# Mutating a nanobody against an HTH cro/C1-type domain

The target was a bacterial HTH cro/C1-type domain-containing protein.

Target sequence: MSSEKDHRIVCTLDAVLAARGMTLTELSERTGLTMANLSILKTGKARAVRFTTLTAICEALGCQPGDLFAID

Starting nanobody, numbered sequentially along the chain: QVQLVESGGGMVQPGGSLRLSCAASGFTFSSYLMSWVRRAPGKGPEWVSDIGFTGSYIYYADSVKGRFTISRDNAKNTLYLQMNSLKPEDTALYYCVKVRVRRGKLTDSWGQGTQVTVSS

Modelled complex:
Amino acid sequence: MSSEKDHRIVCTLDAVLAARGMTLTELSERTGLTMANLSILKTGKARAVRFTTLTAICEALGCQPGDLFAID
Amino acid sequence: QVQLVESGGGMVQPGGSLRLSCAASGFTFSSYLMSWVRRAPGKGPEWVSDIGFTGSYIYYADSVKGRFTISRDNAKNTLYLQMNSLKPEDTALYYCVKVRVRRGKLTDSWGQGTQVTVSS
């Protein structure tokens, strides 16, 4: 059985927000995503993210999904 | 190789209207956040408006909300700013800006700007 491993994906939303001079609250306002959902993603606690969520974030920040994630 | 060419500026009286255009080339226009940024004489740049890749995510600075409308035509690689109810404080050089954050760094490209002058 393939091990059900913890993922090794790290989210770099903090760095993208800093590059734009944008707060998480402002991103929430622009995207309509809840502060809770954004916080879970930002703190690395999310185990999944919807593609529609990725679209909203990327369009608001001017980035691609690959700018939000890396593998450790 | 990235080119952003603004046009449509001019002199108008307070209360007047102008429509700015920005012709884009040298990149895949529909894949980028586009912005209008303005610079008044002797001032630093002031963000005016953002528009997302497909035109669905639109944001305005409070100072222009309700008076300005950003739009894009991805088939024509053109960004627009419709400016209504213009005020003297809107006088500035208006720049079309291609915005990308890559690996946590802002990498933007700017046009040369088009002058808007609002005075009686």

Nothing was measured at the bench; all structures and effects on binding are computed predictions.

1. Our model suggested that V99S with R103G, both in CDR3, enhanced recognition of the target. The binder's Val99 had rested against target Arg20, whereas serine hydrogen-bonded to it, and binder Asp50 gave up its salt bridge to that arginine. Position 103 only grazed target Asp67 before and after. CDR2 also engaged more closely, with Phe53 meeting target Gly62, Thr54 hydrogen-bonding to target Glu59 and Tyr57 reaching target Ala60. A hydroxyl plausibly suited the arginine's polar head, although this round could not separate the mutations. Both entered the baseline.

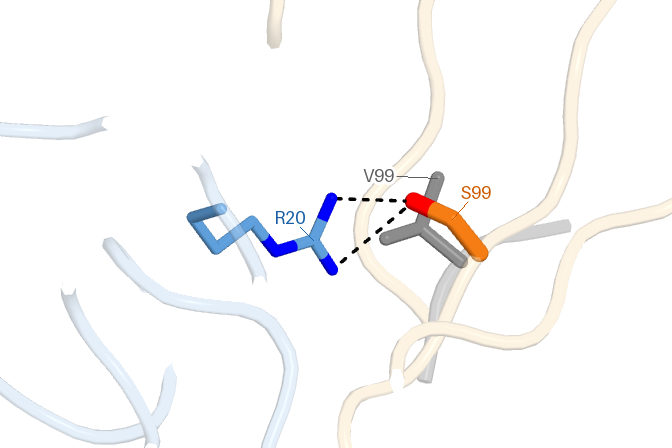
V99S beside target Arg20, with the old side chain gray, the new one orange and target residues blue. Throughout, dashed lines are the polar contacts of just the one model drawn; the text goes by what most predictions agree on, which may be fewer bonds.

2. Binding after Y57F and G103A was predicted to be weaker. In CDR2, Tyr57 had lain against target Arg30, Glu59 and Ala60. Phenylalanine kept Glu59 but traded the others for Thr31 and Ala56, while binder Ala103 stayed as marginal as the glycine. The tyrosine hydroxyl may have helped position the ring, or alanine may have restricted the CDR3 backbone. Neither was kept.

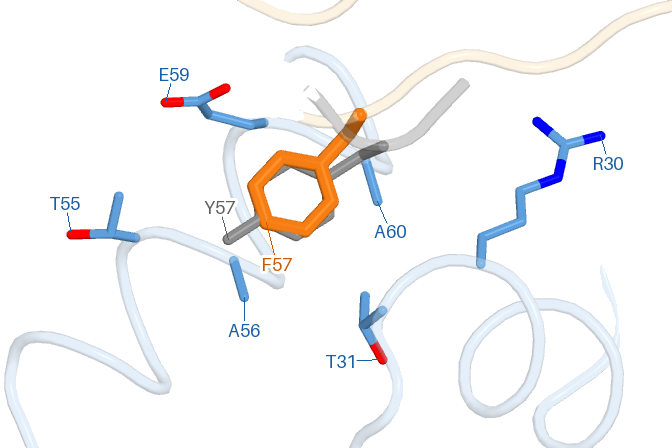
Y57F with target Arg30, Thr31, Thr55, Ala56, Glu59 and Ala60.

3. The variant with D50Y and L106I was expected to bind much more weakly than the baseline. Asp50 in CDR2 had formed a salt bridge with target Arg30, and Leu106 in CDR3 had covered target Ala19 and Arg20. The variant could not be placed reliably, so its contacts were unknown, and it was dropped. Replacing a compact carboxylate with a bulky neutral ring was a plausible cause.

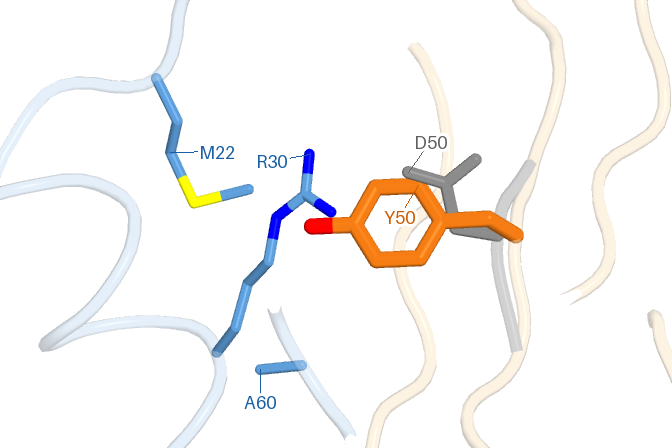
D50Y laid onto the earlier design's pose, with target Met22, Arg30 and Ala60.

4. The model suggested that F53Y with V101Y left recognition about the same. In CDR2, Tyr53 kept the phenylalanine's contacts and added hydrogen bonds to the backbone of target Gly62 and Cys63. In CDR3, Val101 had sat against target Val16, Ala19 and Arg20; tyrosine exchanged Arg20 for Cys63 and Asp67 and preserved the main-chain hydrogen bond to target Gly62. Binder Arg100 lost its salt bridge to target Asp67, so gains and losses may have cancelled. The baseline stood.

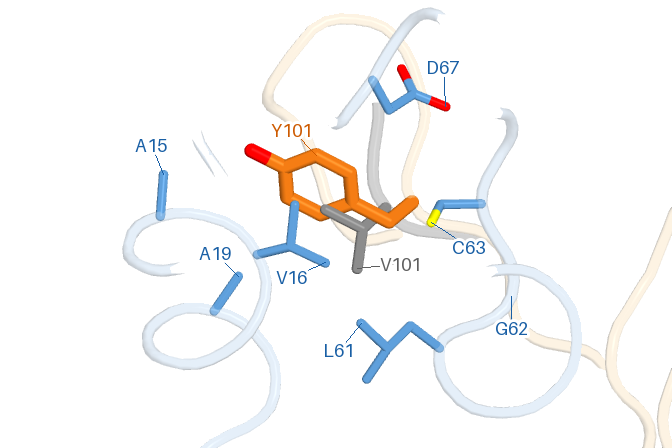
V101Y with target Ala15, Val16, Ala19, Leu61, Gly62, Cys63 and Asp67.

5. Predicted binding after V101W and G104Y was much weaker. No dependable complex emerged, and the pair was discarded. Binder Val101 had fitted against the target helix bearing Val16 and Ala19, while binder Gly104 skimmed Ala15 and Ala19 on that helix. Two large aromatics may have been more than this stretch of CDR3 could accommodate.

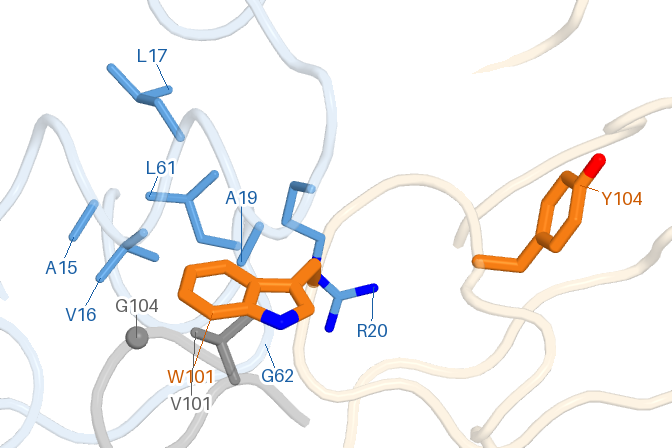
V101W and G104Y laid onto the earlier design's pose, with target Ala15, Val16, Leu17, Ala19, Arg20, Leu61 and Gly62.

6. The I58K variant was expected to bind more weakly than the baseline. Neither isoleucine nor lysine at this CDR2 position made a lasting contact with the target, but target Ala60 passed from binder Tyr57 to binder Tyr59. That hinted at an indirect effect on the flanking rings, without really explaining the loss. Ile58 stayed.

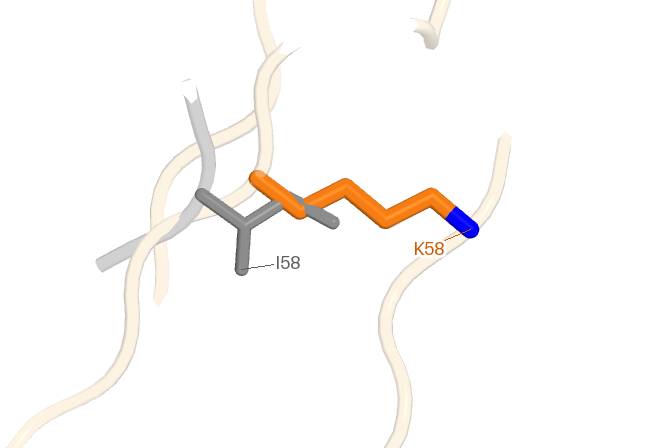
I58K, with no target residue near enough to draw.

7. Our model suggested that S31D with T54S improved recognition. In CDR2, Thr54 already hydrogen-bonded to target Glu59; serine retained that interaction and added a bond from its backbone. Removing the methyl group perhaps let the loop settle closer around the carboxylate. Position 31, in CDR1, had no persistent contact as either residue, though a longer-range effect of its new charge could not be excluded. Both mutations were carried forward.

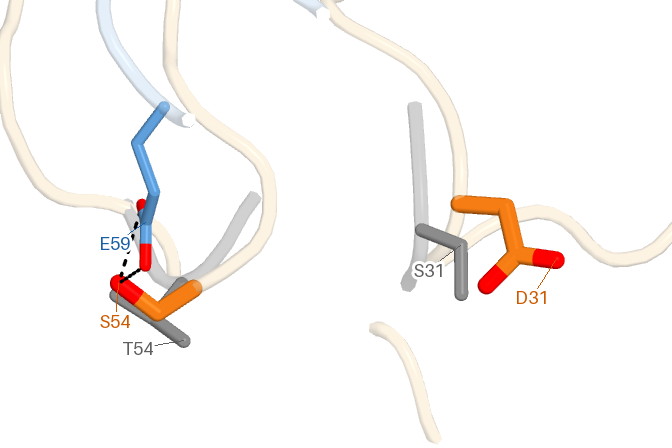
T54S and S31D, with target Glu59.

8. Binding after S56G and G104E was computed to be far weaker. Both binder positions had been peripheral, Ser56 near target Glu59 and Gly104 near target Ala15 and Ala19, yet the variant had no trustworthy placement. Such slight contacts did not explain the result; a looser CDR2 or a CDR3 that needed its glycine might. The baseline was retained.

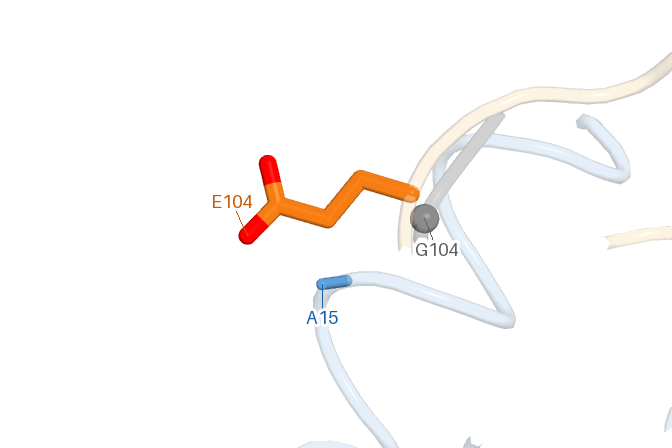
G104E with target Ala15.

9. The variant carrying V101I and K105L was expected to bind far less tightly than the baseline. Binder Ile101 held on to target Val16, Arg20 and the Gly62 backbone but lost Ala19, and binder Leu105 lacked the lysine's glancing contact with that alanine. Binder Tyr57 left target Thr31 and Ala56 for Arg30, and binder Leu33 left target Arg20. The extra carbon at 101 may have fitted poorly, but these modest shifts hardly accounted for so large a drop. Neither mutation was adopted.

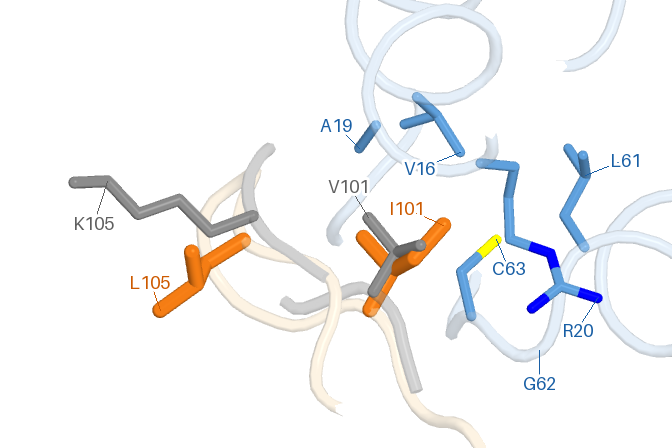
V101I and K105L with target Val16, Ala19, Arg20, Leu61, Gly62 and Cys63.

10. The model suggested that S99V with R100Q hindered recognition. Restoring valine in CDR3 replaced the hydrogen bond to target Arg20 with simple packing. Binder Asp50 resumed its salt bridge to that arginine and binder Phe53 withdrew from target Gly62, undoing part of the first round. Position 100 was only at the fringe of the interface by then, which made loss of the serine the likelier cause. The pair was set aside.

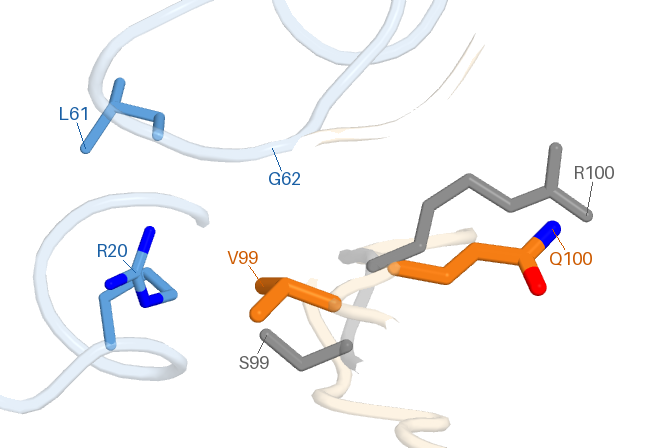
S99V and R100Q with target Arg20, Leu61 and Gly62.

11. Modelled binding after L106F was weaker. In this baseline, binder Leu106 leaned on target Arg20, and the larger ring reached target Ala19 as well. However, the arginine lost its hydrogen bond with binder Ser99 and its contact with binder Leu33, pairing with binder Asp50 instead. The added packing apparently came at the cost of a better arrangement around Arg20, and leucine was kept.

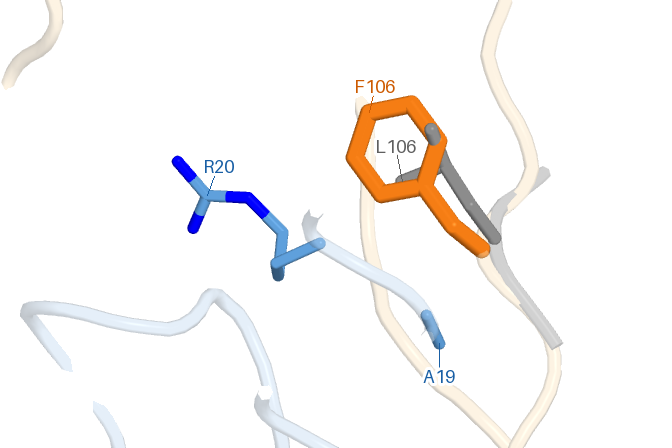
L106F with target Ala19 and Arg20.

12. With V101Y and K105F, the nanobody was expected to bind much more weakly than the baseline. Its position on the target became uncertain, leaving nothing to compare with binder Val101's packing and backbone bond. Tyr101 had been tolerated in round 4, so suspicion fell on Phe105 or on the combination, although that earlier variant also carried Tyr53 and came from a different baseline. Neither mutation went forward.

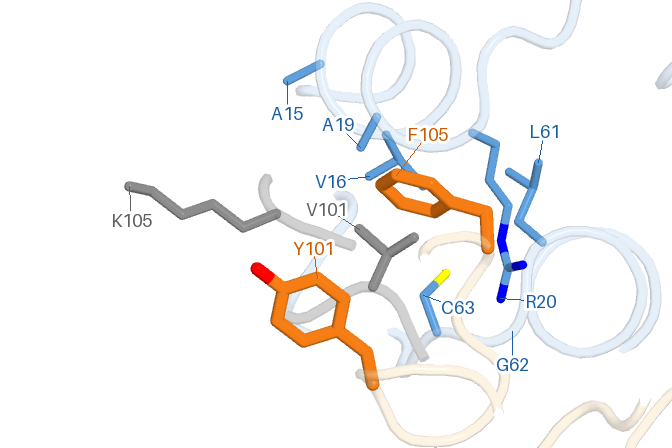
V101Y and K105F laid onto the earlier design's pose, with target Ala15, Val16, Ala19, Arg20, Leu61, Gly62 and Cys63.

13. Our model suggested that S99A impaired recognition. Without the hydroxyl, this CDR3 residue lost its hydrogen bond to target Arg20 and merely brushed target Gly62, and binder Asp50 again took up the arginine. This single mutation isolated the serine's contribution. Together with rounds 1, 10 and 11, it implied that Ser99 was the better partner for target Arg20. Serine remained.

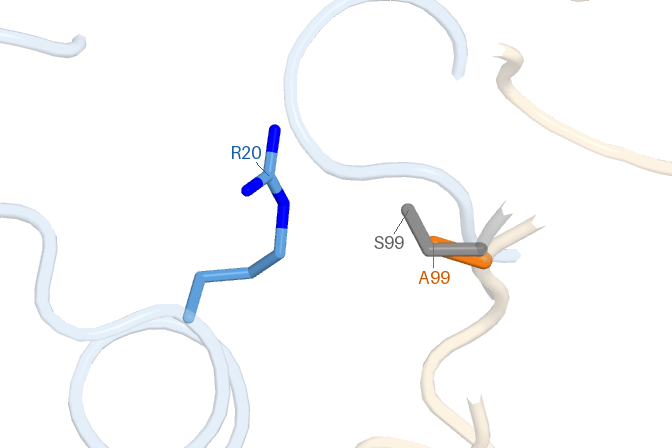
S99A with target Arg20.

14. Binding after L33H and L106Y was predicted to be much weaker. Leu33 in CDR1 had touched target Arg20 and Gly62, and Leu106 in CDR3 had flanked the same arginine. No reliable binding mode was found, and both leucines were retained. Rigid, more polar rings may have fitted poorly where aliphatic side chains had lain beside the arginine.

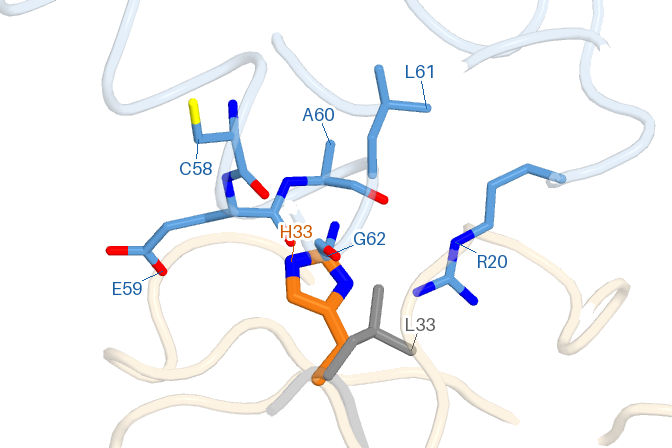
L33H laid onto the earlier design's pose, with target Arg20, Cys58, Glu59, Ala60, Leu61 and Gly62.

15. The variant with Y57M and S99D was expected to hold the target far less tightly than the baseline. It could not be positioned with any certainty and was dropped. Methionine removed the binder ring that had spanned target Thr31, Ala56, Glu59 and Ala60. Aspartate might seem a natural partner for target Arg20, but a carboxylate is costlier to bury than serine's hydroxyl. Either mutation could have been responsible.

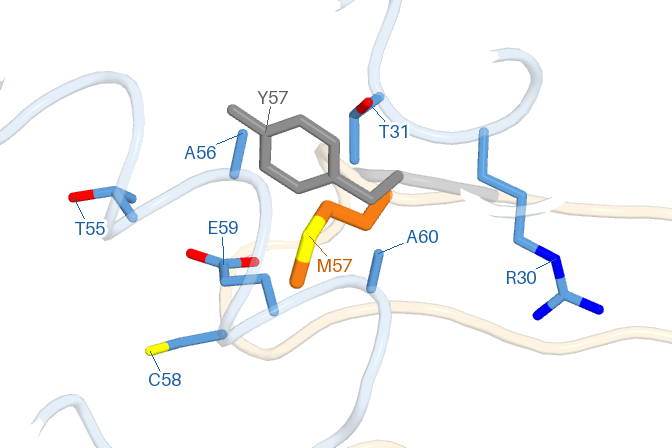
Y57M laid onto the earlier design's pose, with target Arg30, Thr31, Thr55, Ala56, Cys58, Glu59 and Ala60.

16. The model suggested that F53I with V101E severely hindered recognition. Binder Phe53 had covered target Cys58, Glu59 and Gly62, and binder Val101 had met target Val16, Ala19 and Arg20. The variant gave no convincing complex and was not kept. A charge probably sat badly on that largely nonpolar patch despite the nearby arginine, and isoleucine may have been a poor substitute for a flat ring.

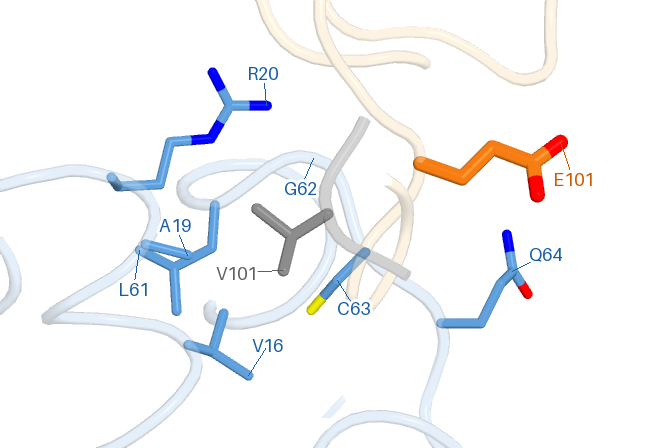
V101E laid onto the earlier design's pose, with target Val16, Ala19, Arg20, Leu61, Gly62, Cys63 and Gln64.

17. Predicted binding after K105I was stronger. Lys105 in CDR3 had only skimmed target Ala19, and isoleucine made no sustained contact. Elsewhere, binder Tyr57 left target Thr31 and Ala56 to lie against target Arg30 and hydrogen-bond to it, while binder Leu33 left target Arg20. Similar shifts, without that hydrogen bond, had accompanied the loss in round 9, so the contacts were an incomplete explanation. A β-branched residue may have steadied CDR3. The mutation joined the baseline.

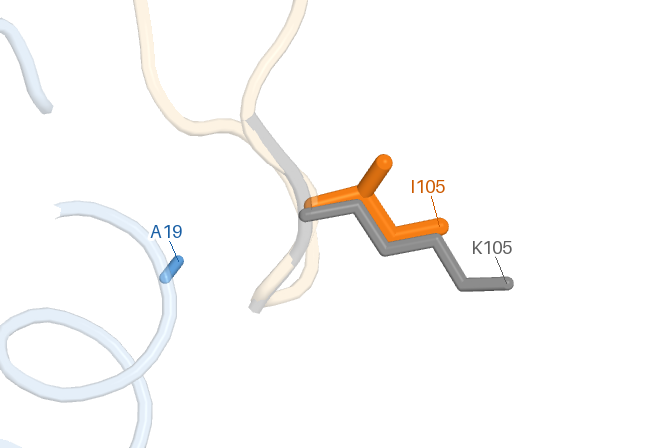
K105I with target Ala19.

18. The variant with D50W and Y57R was expected to bind far more weakly than the baseline. It replaced the binder's salt-bridge and hydrogen-bond partners for target Arg30, and no credible placement resulted. A bulky indole and another positive charge beside that arginine probably brought crowding and repulsion. Both mutations were discarded.

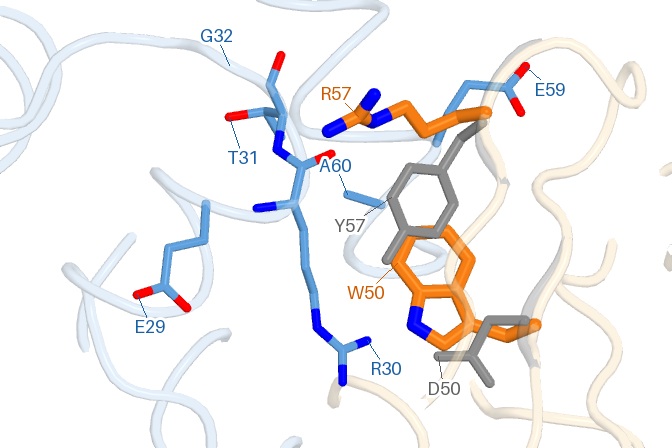
Y57R and D50W laid onto the earlier design's pose, with target Glu29, Arg30, Thr31, Gly32, Glu59 and Ala60.

The best design came from round 17. It carried S31D, T54S, V99S, R103G and K105I and was predicted to bind far better than the starting nanobody, with a confidently modelled interface.

Final sequence: QVQLVESGGGMVQPGGSLRLSCAASGFTFSDYLMSWVRRAPGKGPEWVSDIGFSGSYIYYADSVKGRFTISRDNAKNTLYLQMNSLKPEDTALYYCVKSRVRGGILTDSWGQGTQVTVSS

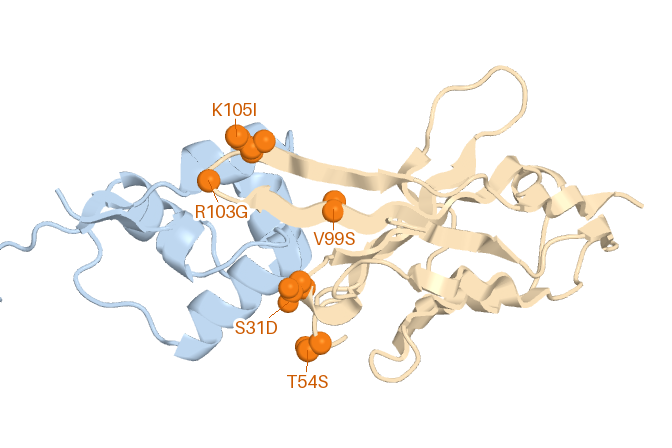
The final complex, with the target pale blue, the binder pale orange and side chains that differ from the start as orange spheres.

The predictions favored a binder that gave each of the target's two interface arginines its own partners. Target Arg20 was best served by a small hydroxyl at binder position 99, with leucine alongside at 106. Target Arg30 took a carboxylate from binder Asp50 and aromatic packing from Tyr57 and Tyr59, with Tyr57 also hydrogen-bonding. Target Glu59 was held by the CDR2 backbone at 53 and 54 and by the Ser54 hydroxyl, while an aromatic ring at 53 and binder Leu33 covered target Gly62.

In CDR3, the predictions favored valine at 101, set against target Val16, Ala19 and Arg20 and bonded through its backbone to target Gly62, though tyrosine was tolerated in one pairing. They also favored isoleucine at 105 and designs with glycine at 104 and at 103, whose backbone finally bonded to target Asp67. They disfavored losing the Ser99 hydroxyl, lysine at 58 and a ring at 106. On the less direct evidence of paired mutations, they also argued against bulky aromatics at 50, replacing Tyr57, a negative charge at 101 and crowding CDR3 with additional large rings.